# Designing a nanobody against a polymer-forming cytoskeletal protein

The target is a polymer-forming cytoskeletal protein from a Gammaproteobacteria bacterium.

Target sequence: MFKRRMLDSAEGASTYIAPTTKITGTLSGKGSYVFCGEMNGDCDIEGPVTLAAGARWKGTLRASDVVVAGRIDGDVIANHRIEVGETAHIAGSLAGRSIAVAEGAVIEGDIKVTNGSSPQEFKEKRNVPVAMKAG

Starting nanobody, numbered sequentially rather than by an antibody scheme: EVQLVESGGGLVQTGDSLRLSCAASGSIIIGPPTAWFRQAPGKQRELVARVSDDGSTEYADFAKVRFTISRDTAKQTVYLQMSSLRPEDTAVYYCAVKLLLSTYWGQGTQVTVSS

Co-folded model of the target and the binder:
């Protein structure tokens, strides 16, 4: 029914960061990224980013869409959608246009739903009253 | 795993109104595209109404005048307000939520409209 990697896009290959990989610094790019290792720093990716179960991130994860199944100490900022899986642990805030959080996830910061604007880095604060589970 | 629960169905008479509700159980779901579908006995499932992540709506022809889809972000609930019900509206009504990894469906709620 589903097939991993058989449908690589003609316009962009997936970037896979293996579990044993550690990156320190700033990452930008386009396309799909799957992080299974460690990241210490910030990213700004035009495309979907998945932080896999067991992966660890310290810093800001900015992307078009974000799936979190691992641990992040920092902020997640998406232009569109954030999906937080049951194994995720987020010590920081989330900002996105739509946000889904599975039962079992731990979130220790604020959840901010944007009103169709891209999240901004210039200290824009937007509070949306929502019922949240925070860890 | 996302579990959706529809409610608000029941047995009513022609001309009555009903409001159906769709909400997630145990999960937090804020803002993704959500749609109502229905399936009458012996028929294929058909779209009734859809609300997108930007709040825009789309309706099937039979629903444009009589039905309204809306989202209450604070309650994390999507509604289908049905007015001027007719016997041909008798069906099981399902909500569906489109997430990044999958589309999730509720178990459905029965609406029965008698003459």
């Amino acid at each position: 029914m589903f097939k991993r990697r058989m449908l690589d896009s003609a316009e962009g290959a997936s970037t896979y960061i293996a579990p044993t990989t550690k990156i320190t610094g700033t990452l930008s790019g386009k396309g799909s990224y799957v992080f299974c290792g460690e990241m210490n720093g910030d990213c700004d990716i035009e495309g979907p980013v998945t932080l896999a179960a067991g992966a660890r991130w310290k810093g800001t994860l900015r992307a078009s869409d974000v799936v979190v199944a691992g641990r992040i100490d920092g902020d997640v900022i998406a232009n569109h959608r954030i999906e937080v899986g049951e194994t995720a642990h987020i010590a920081g805030s989330l900002a996105g246009r739509s946000i889904a959080v599975a039962e079992g996830a731990v979130i220790e910061g604020d959840i901010k739903v944007t009103n169709g604007s891209s999240p901004q880095e210039f200290k824009e604060k937007r509070n949306v009253p929502v019922a949240m589970k925070a860890g | 795993e996302v579990q959706l629960v529809e409610s608000g169905g029941g047995l009513v008479q022609t001309g009555d109104s009903l409001r159906l509700s769709c909400a997630a159980s145990g999960s937090i779901i804020i803002g993704p595209p959500t749609a109502w579908f229905r399936q009458a006995p012996g028929k294929q499932r058909e779209l009734v109404a859809r609300v997108s992540d930007d709040g825009s709506t789309e309706y099937a022809d039979f629903a444009k005048v009589r039905f309204t889809i809306s989202r209450d972000t604070a309650k994390q609930t999507v509604y289908l307000q049905m007015s001027s019900l007719r016997p041909e509206d008798t069906a099981v009504y399902y909500c569906a939520v489109k997430l990044l990894l999958s589309t999730y469906w509720g178990q459905g709620t029965q609406v029965t409209v008698s003459s």

All structures and effects on binding described here are computed, not measured, and may be mistaken.

## The CDR1 and CDR3 loops

Compared with the starting sequence, the mutant carrying I30→F/P32→F/P33→A/L99→I shows a predicted loss of affinity. The mutations put aromatic rings into CDR1, remove two of its prolines and change the branching of a CDR3 side chain. Neither sequence can be placed on the target with confidence, so there are no contacts to explain the loss. The starting sequence remains the parent sequence, on which the next mutant is built.

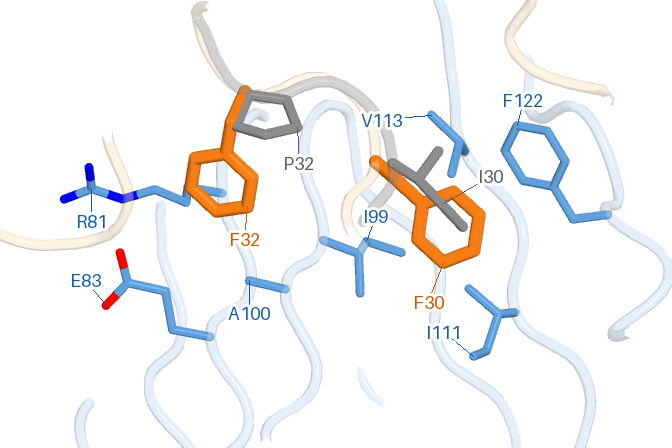
I30→F and P32→F near target R81, I99, A100 and V113, with the old binder laid onto the new pose; old side chains are gray, new ones orange and target residues blue. Only one of the repeated predictions is pictured each time, with dashes for its possible hydrogen bonds; only those that persist from model to model count as bonds in the text.

As far as binding goes, S27→Y/G31→Q/L100→I/L101→R is predicted to be beneficial. A well-defined complex now emerges. In CDR1, Y27 lies against target A100, V101 and A102 and hydrogen-bonds to target E83. Q31 hydrogen-bonds to the backbone of target R97, uses its own backbone to bond to S98, and rests on V113.

In CDR3, I100 settles against target D65, V66, V67, R81, I82 and E83. R101 touches target V67 and forms a salt bridge with E83, and both new CDR3 residues make backbone hydrogen bonds to that glutamate. A positive charge suits this acidic spot, though the gain cannot be assigned to any one of the four mutations. This mutant becomes the parent sequence.

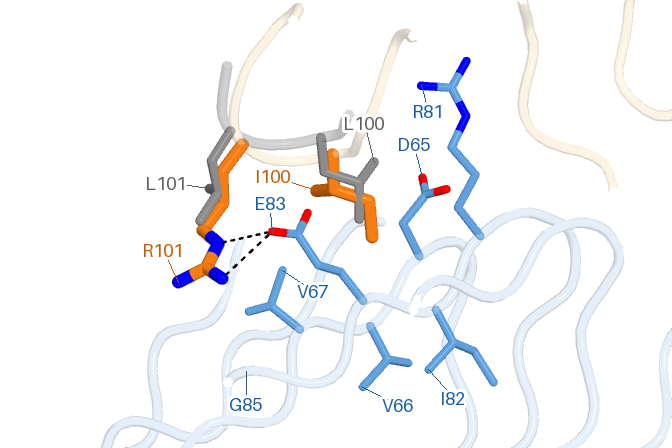
L100→I and L101→R beside target D65, V67, R81, I82 and E83.

## CDR3 and target E83

Introduce R101→F and the expected result is a decline in binding. The parent's arginine pairs with target E83 and leans on V67, whereas the mutant has no reliable pose. Phenylalanine could in principle cover a valine, but it offers nothing to a carboxylate, so the missing salt bridge is a likely cause. R101 stays.

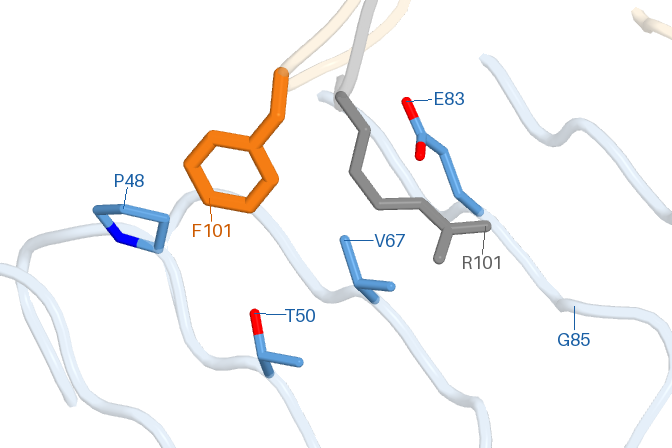
R101→F near target T50, V67 and E83.

If G26→M/K98→R/L99→R/R101→K is made, binding is likely to be much poorer. The model no longer settles on a position for the binder. In the parent, G26 shares a backbone hydrogen bond with target E103, L99 lies on target E83 and A100, and K98 sits close to the like charge of target R81. The mutant keeps that repulsion and adds another positive charge in place of the leucine. Lysine at 101 preserves the charge but has a different reach and hydrogen-bonding geometry. Any of these changes could contribute, and none is kept.

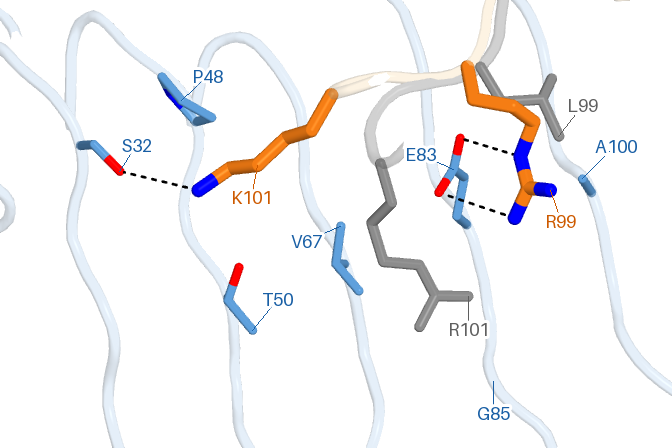
R101→K and L99→R near target V67, E83 and A100.

## CDR1, CDR2 and the strand around target I99

For Q31→I/D54→Q/G55→W/L99→N, the predicted effect on binding is strongly unfavorable. No dependable pose remains. Isoleucine cannot reproduce the side-chain hydrogen bond from Q31 to the backbone of target R97, and asparagine puts a polar group where L99 covers target A100. D54 and G55 in CDR2 have no lasting contact to lose, although replacing glycine with tryptophan might alter the loop. The parent sequence is unchanged.

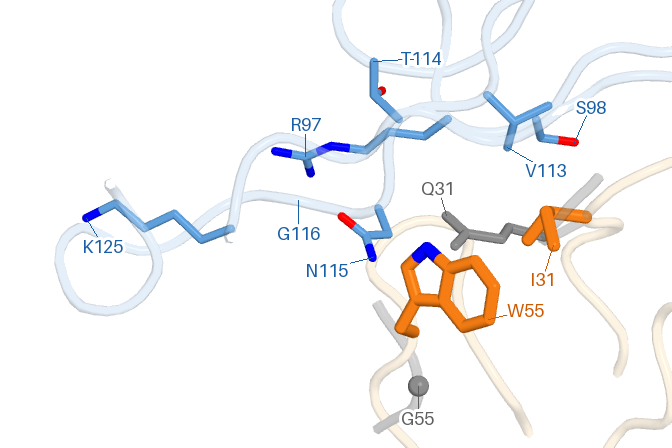
Q31→I and G55→W near target R97, S98, V113 and T114.

Relative to the parent sequence, the binder carrying I30→M/P32→F/D54→Q/L99→M shows a predicted gain in affinity. Like I30 before it, M30 pairs its backbone with that of target I99 and touches V113. It gives up a hydrogen bond to target S98 and a contact with V130, but its flexible side chain reaches target I99, I111 and F122, a hydrophobic group well suited to methionine. Where P32 only grazes target S98, F32 spreads across R81, S98, I99 and A100. Q54 brings CDR2 against target R97.

In CDR3, M99 keeps the contact with target E83 but not with A100. Binder K98 no longer lies against the like-charged target R81, and binder I100 loses touch with target D65. All four mutations pass into the new parent sequence, although a net gain does not show that each one helps.

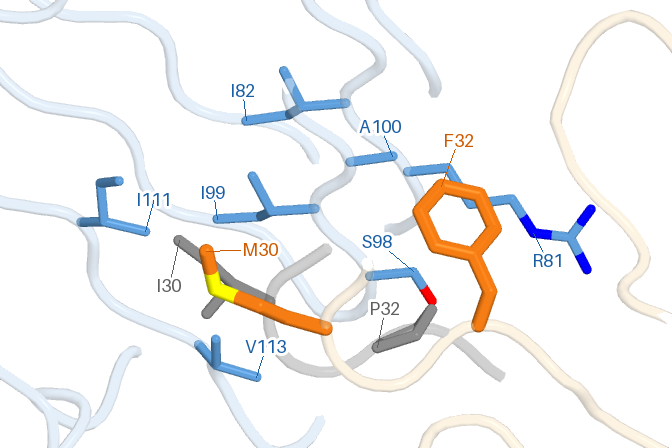
I30→M and P32→F against target R81, S98, I99, A100, I111 and V113.

The reversion M30→I is predicted to be highly detrimental to binding. The contacts of M30 with target I99, I111, V113 and F122 give way to a complex that cannot be modelled with confidence. Both residues are hydrophobic, so shape is the probable difference: isoleucine branches next to the backbone and has a shorter reach. Yet I30 is compatible with a defined pose in the earlier parent, which suggests that the preference depends on the surrounding residues. M30 is retained.

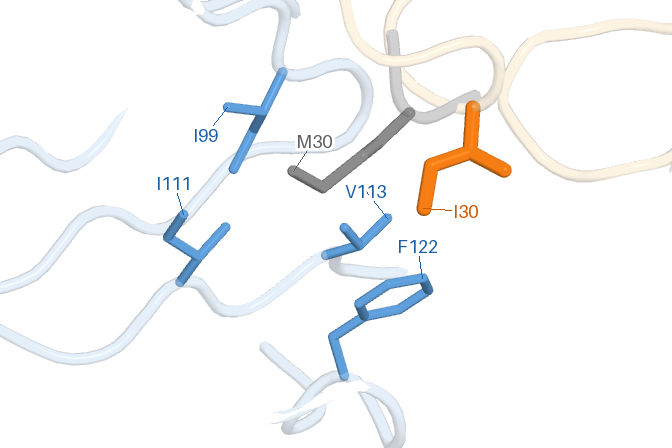
M30→I near target I99, I111, V113 and F122, with the mutant laid onto the parent's pose.

Introduce G26→D/F32→L/P33→L/R101→P and the model predicts a steep decline in binding. The binder's placement becomes uncertain. Proline at 101 removes the charge that pairs with target E83 and has no backbone NH to donate. The other mutations disturb G26, which bonds to target E103, and F32 and P33, which both touch target R81. The lost arginine is a plausible cause, given R101→F, but it may not act alone. The mutant is set aside.

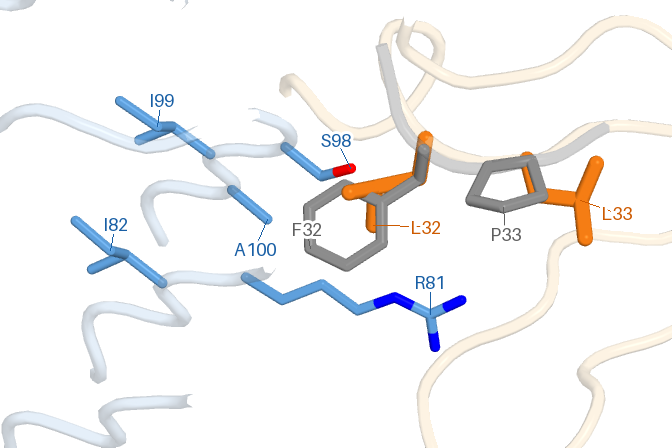
F32→L and P33→L near target R81, S98, I99 and A100, with the mutant laid onto the parent's pose.

With Y27→D/I29→L/Q31→N/I100→V, binding is likely to be far weaker. Again no convincing complex forms. Aspartate replaces the ring that covers target A100, V101 and A102 with a small charged group. Asparagine may be too short to reach the backbone of target R97 as Q31 does, and valine offers less surface than I100 to target V67 and I82. Binder I29 only brushes target I99 and A100, so it has little contact to lose. The parent sequence stands.

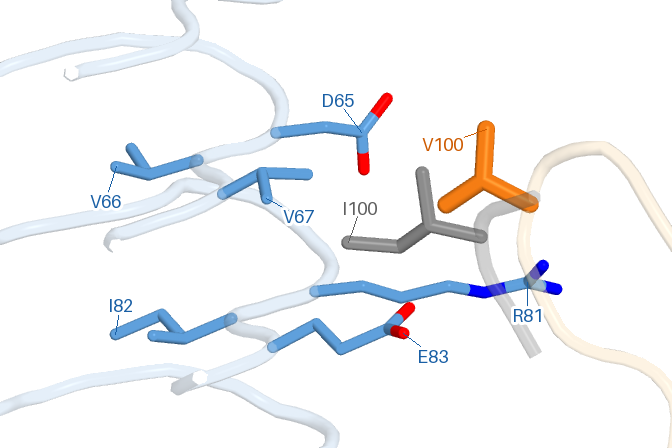
I100→V near target V67, R81, I82 and E83, with the mutant laid onto the parent's pose.

## CDR3 and the start of CDR1

The computed effect of I28→Y/M99→L/I100→Y/R101→Y is strongly unfavorable for binding. The pose is no longer well defined. In the parent, I28 pairs its backbone with target V101 and touches V130, while M99, I100 and R101 gather around target E83. The tyrosines may crowd these sites, and the one at 101 cannot form a salt bridge. With so much altered, the result says little about any single position, and nothing is carried forward.

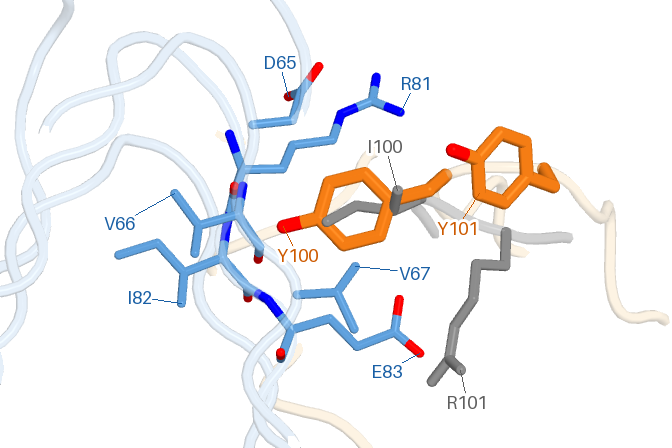
I100→Y and R101→Y near target V67, R81, I82 and E83, with the mutant laid onto the parent's pose.

Against the parent sequence, the mutant carrying G26→Y/Y27→W/D53→I/I100→T shows a large predicted loss of affinity. It too lacks a trustworthy pose. Larger rings at 26 and 27 may not fit along target A100 to E103. Isoleucine at 53 removes a negative charge lying against target R97, and threonine brings a hydroxyl to the spot where I100 meets target V67 and I82. These possibilities cannot be separated, and the parent is kept.

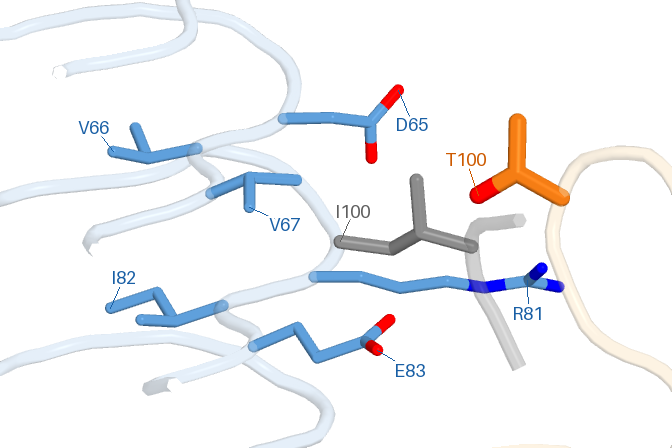
I100→T near target V67, R81, I82 and E83, with the mutant laid onto the parent's pose.

For binding to the target, M99→L is predicted to be highly beneficial. Methionine touches only target E83, while leucine also covers A100. The effect extends to other binder residues: R101 regains its packing and backbone hydrogen bond with target E83, and D53 gains a hydrogen bond to target H80, although P33 loses contact with target R81. The compact, branched leucine probably lets CDR3 seat more closely.

This mutant becomes the parent sequence. L99 is the starting residue, and its earlier replacement appears to have been a cost masked by the accompanying mutations. Likewise, M99→L is part of the unsuccessful mutant with three new tyrosines, so a favorable mutation can be hidden within an unfavorable group.

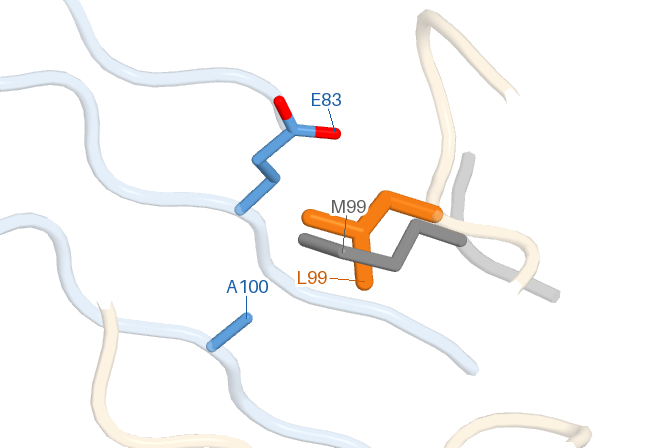
M99→L beside target E83 and A100.

Introduce Y27→S and a sharp decline in binding is expected. Y27 covers target A100, V101 and A102, and with serine there the model finds no secure pose. Serine retains a hydroxyl but lacks the ring, which suggests that tyrosine's broad surface is what counts against these small nonpolar residues. Y27 stays.

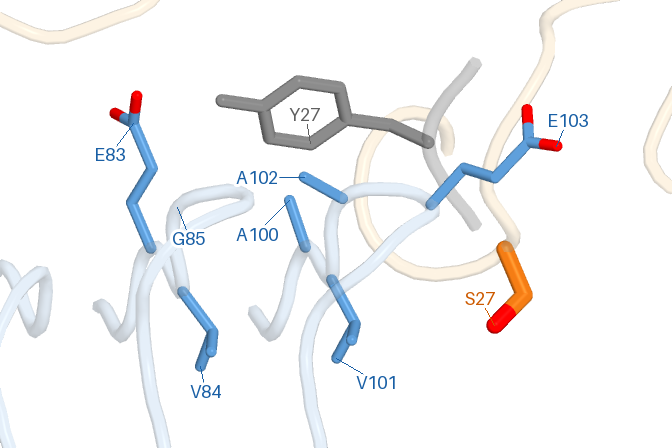
Y27→S near target E83, A100, V101 and A102, with the mutant laid onto the parent's pose.

## Binder positions 32 and 100

If F32→V is made, binding is likely to be comparable. Valine loses the contact with target R81 and only skims S98, I99 and A100, while binder M30 picks up a contact with target I111. That adjustment may compensate, or the ring may contribute less than its contacts suggest. With no clear gain, the parent sequence keeps F32.

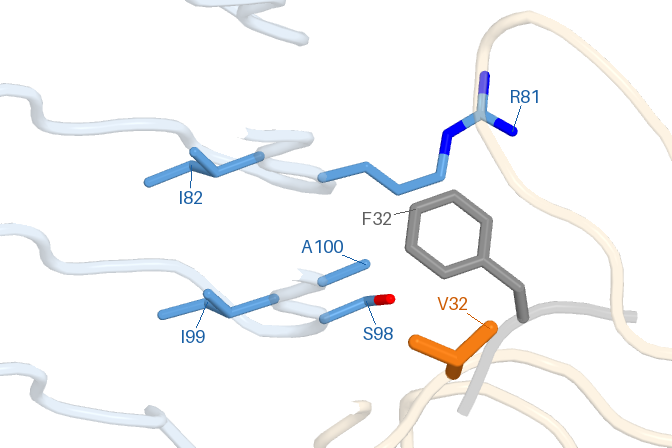
F32→V near target R81, S98, I99 and A100.

For I28→L/F32→N/I100→G/R101→Y, the prediction is strongly unfavorable for binding. The binder has no clear place on the target. Glycine removes the whole side chain that lies against target V67, R81, I82 and E83, and tyrosine removes the adjacent salt bridge. These losses seem the likeliest causes, though a polar residue at 32 or a change at I28, whose backbone pairs with target V101, could add to them. The parent sequence is retained.

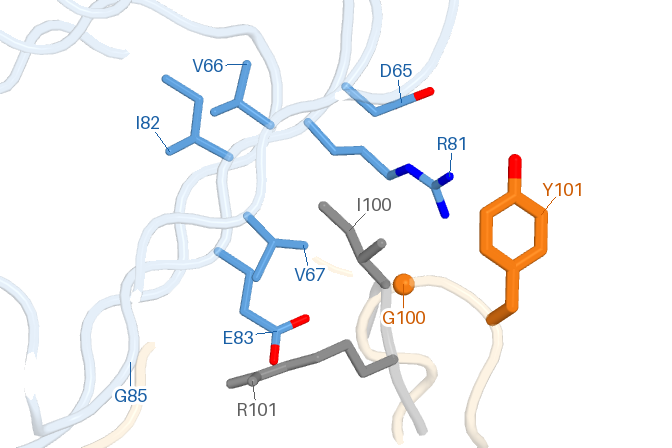
R101→Y and I100→G near target V67, R81, I82 and E83, with the mutant laid onto the parent's pose.

In comparison to the parent sequence, the binder carrying G26→D/F32→Y/L99→I/I100→E shows a large computed loss of affinity. It adopts a different pose, in which none of the four new residues holds a steady contact. Charge offers a possible explanation: E100 would lie beside target E83 in place of a hydrophobic side chain, and D26 beside target E103. The packing of F32 and L99 against target A100 also disappears. None of these mutations is adopted.

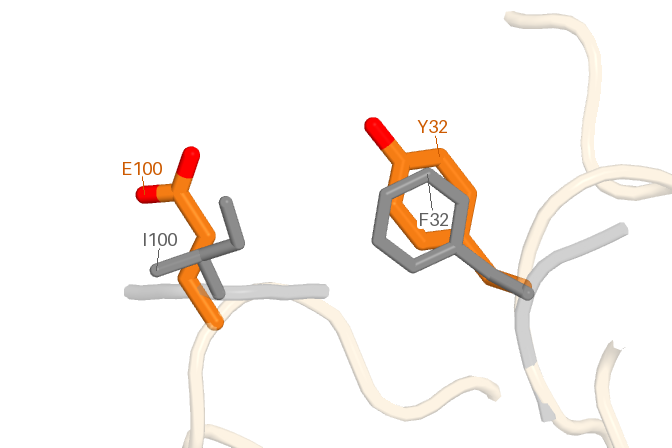
I100→E and F32→Y, with the old binder laid onto the new pose and no target residue close enough to be drawn.

## What the target wants from a binder

The best design overall is the M99→L mutant, which differs from the start by S27→Y/I30→M/G31→Q/P32→F/D54→Q/L100→I/L101→R. It is predicted to bind far better than the starting nanobody, with a confidently modelled interface.

Final sequence: EVQLVESGGGLVQTGDSLRLSCAASGYIIMQFPTAWFRQAPGKQRELVARVSDQGSTEYADFAKVRFTISRDTAKQTVYLQMSSLRPEDTAVYYCAVKLIRSTYWGQGTQVTVSS

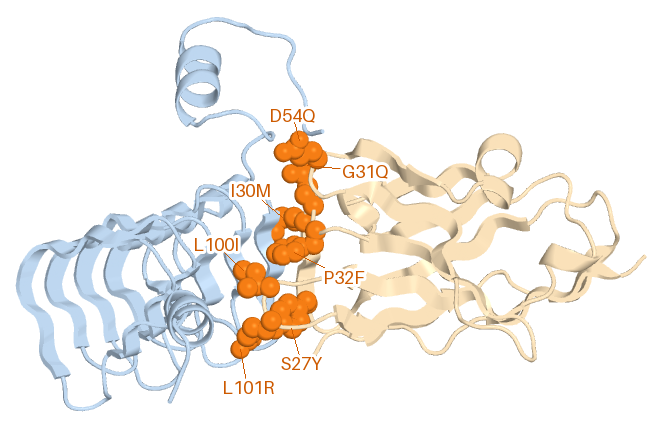
The whole final complex, with the target in pale blue, the binder in pale orange and the side chains that differ from the start as orange spheres.

The predictions favor a CDR1 that runs along target R97 to E103, held by backbone hydrogen bonds from binder G26, I28, M30 and Q31. Single mutations support a broad aromatic side chain, tyrosine, at 27 over target A100 to A102, and a flexible hydrophobic one, methionine, at 30 against target I99 and V113. Position 32 is more forgiving and accepts either phenylalanine or valine.

In CDR3, the predictions favor leucine at 99 against target E83 and A100, and arginine at 101 to pair with E83. Isoleucine at 100 fits between them against target V67 and I82, but it is never varied alone. The same caution applies to the side chain of Q31, and to CDR2, where D53 and Q54 meet target H80 and R97.

The clearest things to avoid, on these predictions, are serine at 27, isoleucine at 30 in this setting, methionine at 99 and phenylalanine in place of R101. Grouped mutations also argue, less firmly, against replacing G26, making position 100 smaller, bulkier or polar, and placing acidic side chains beside target E83 or E103.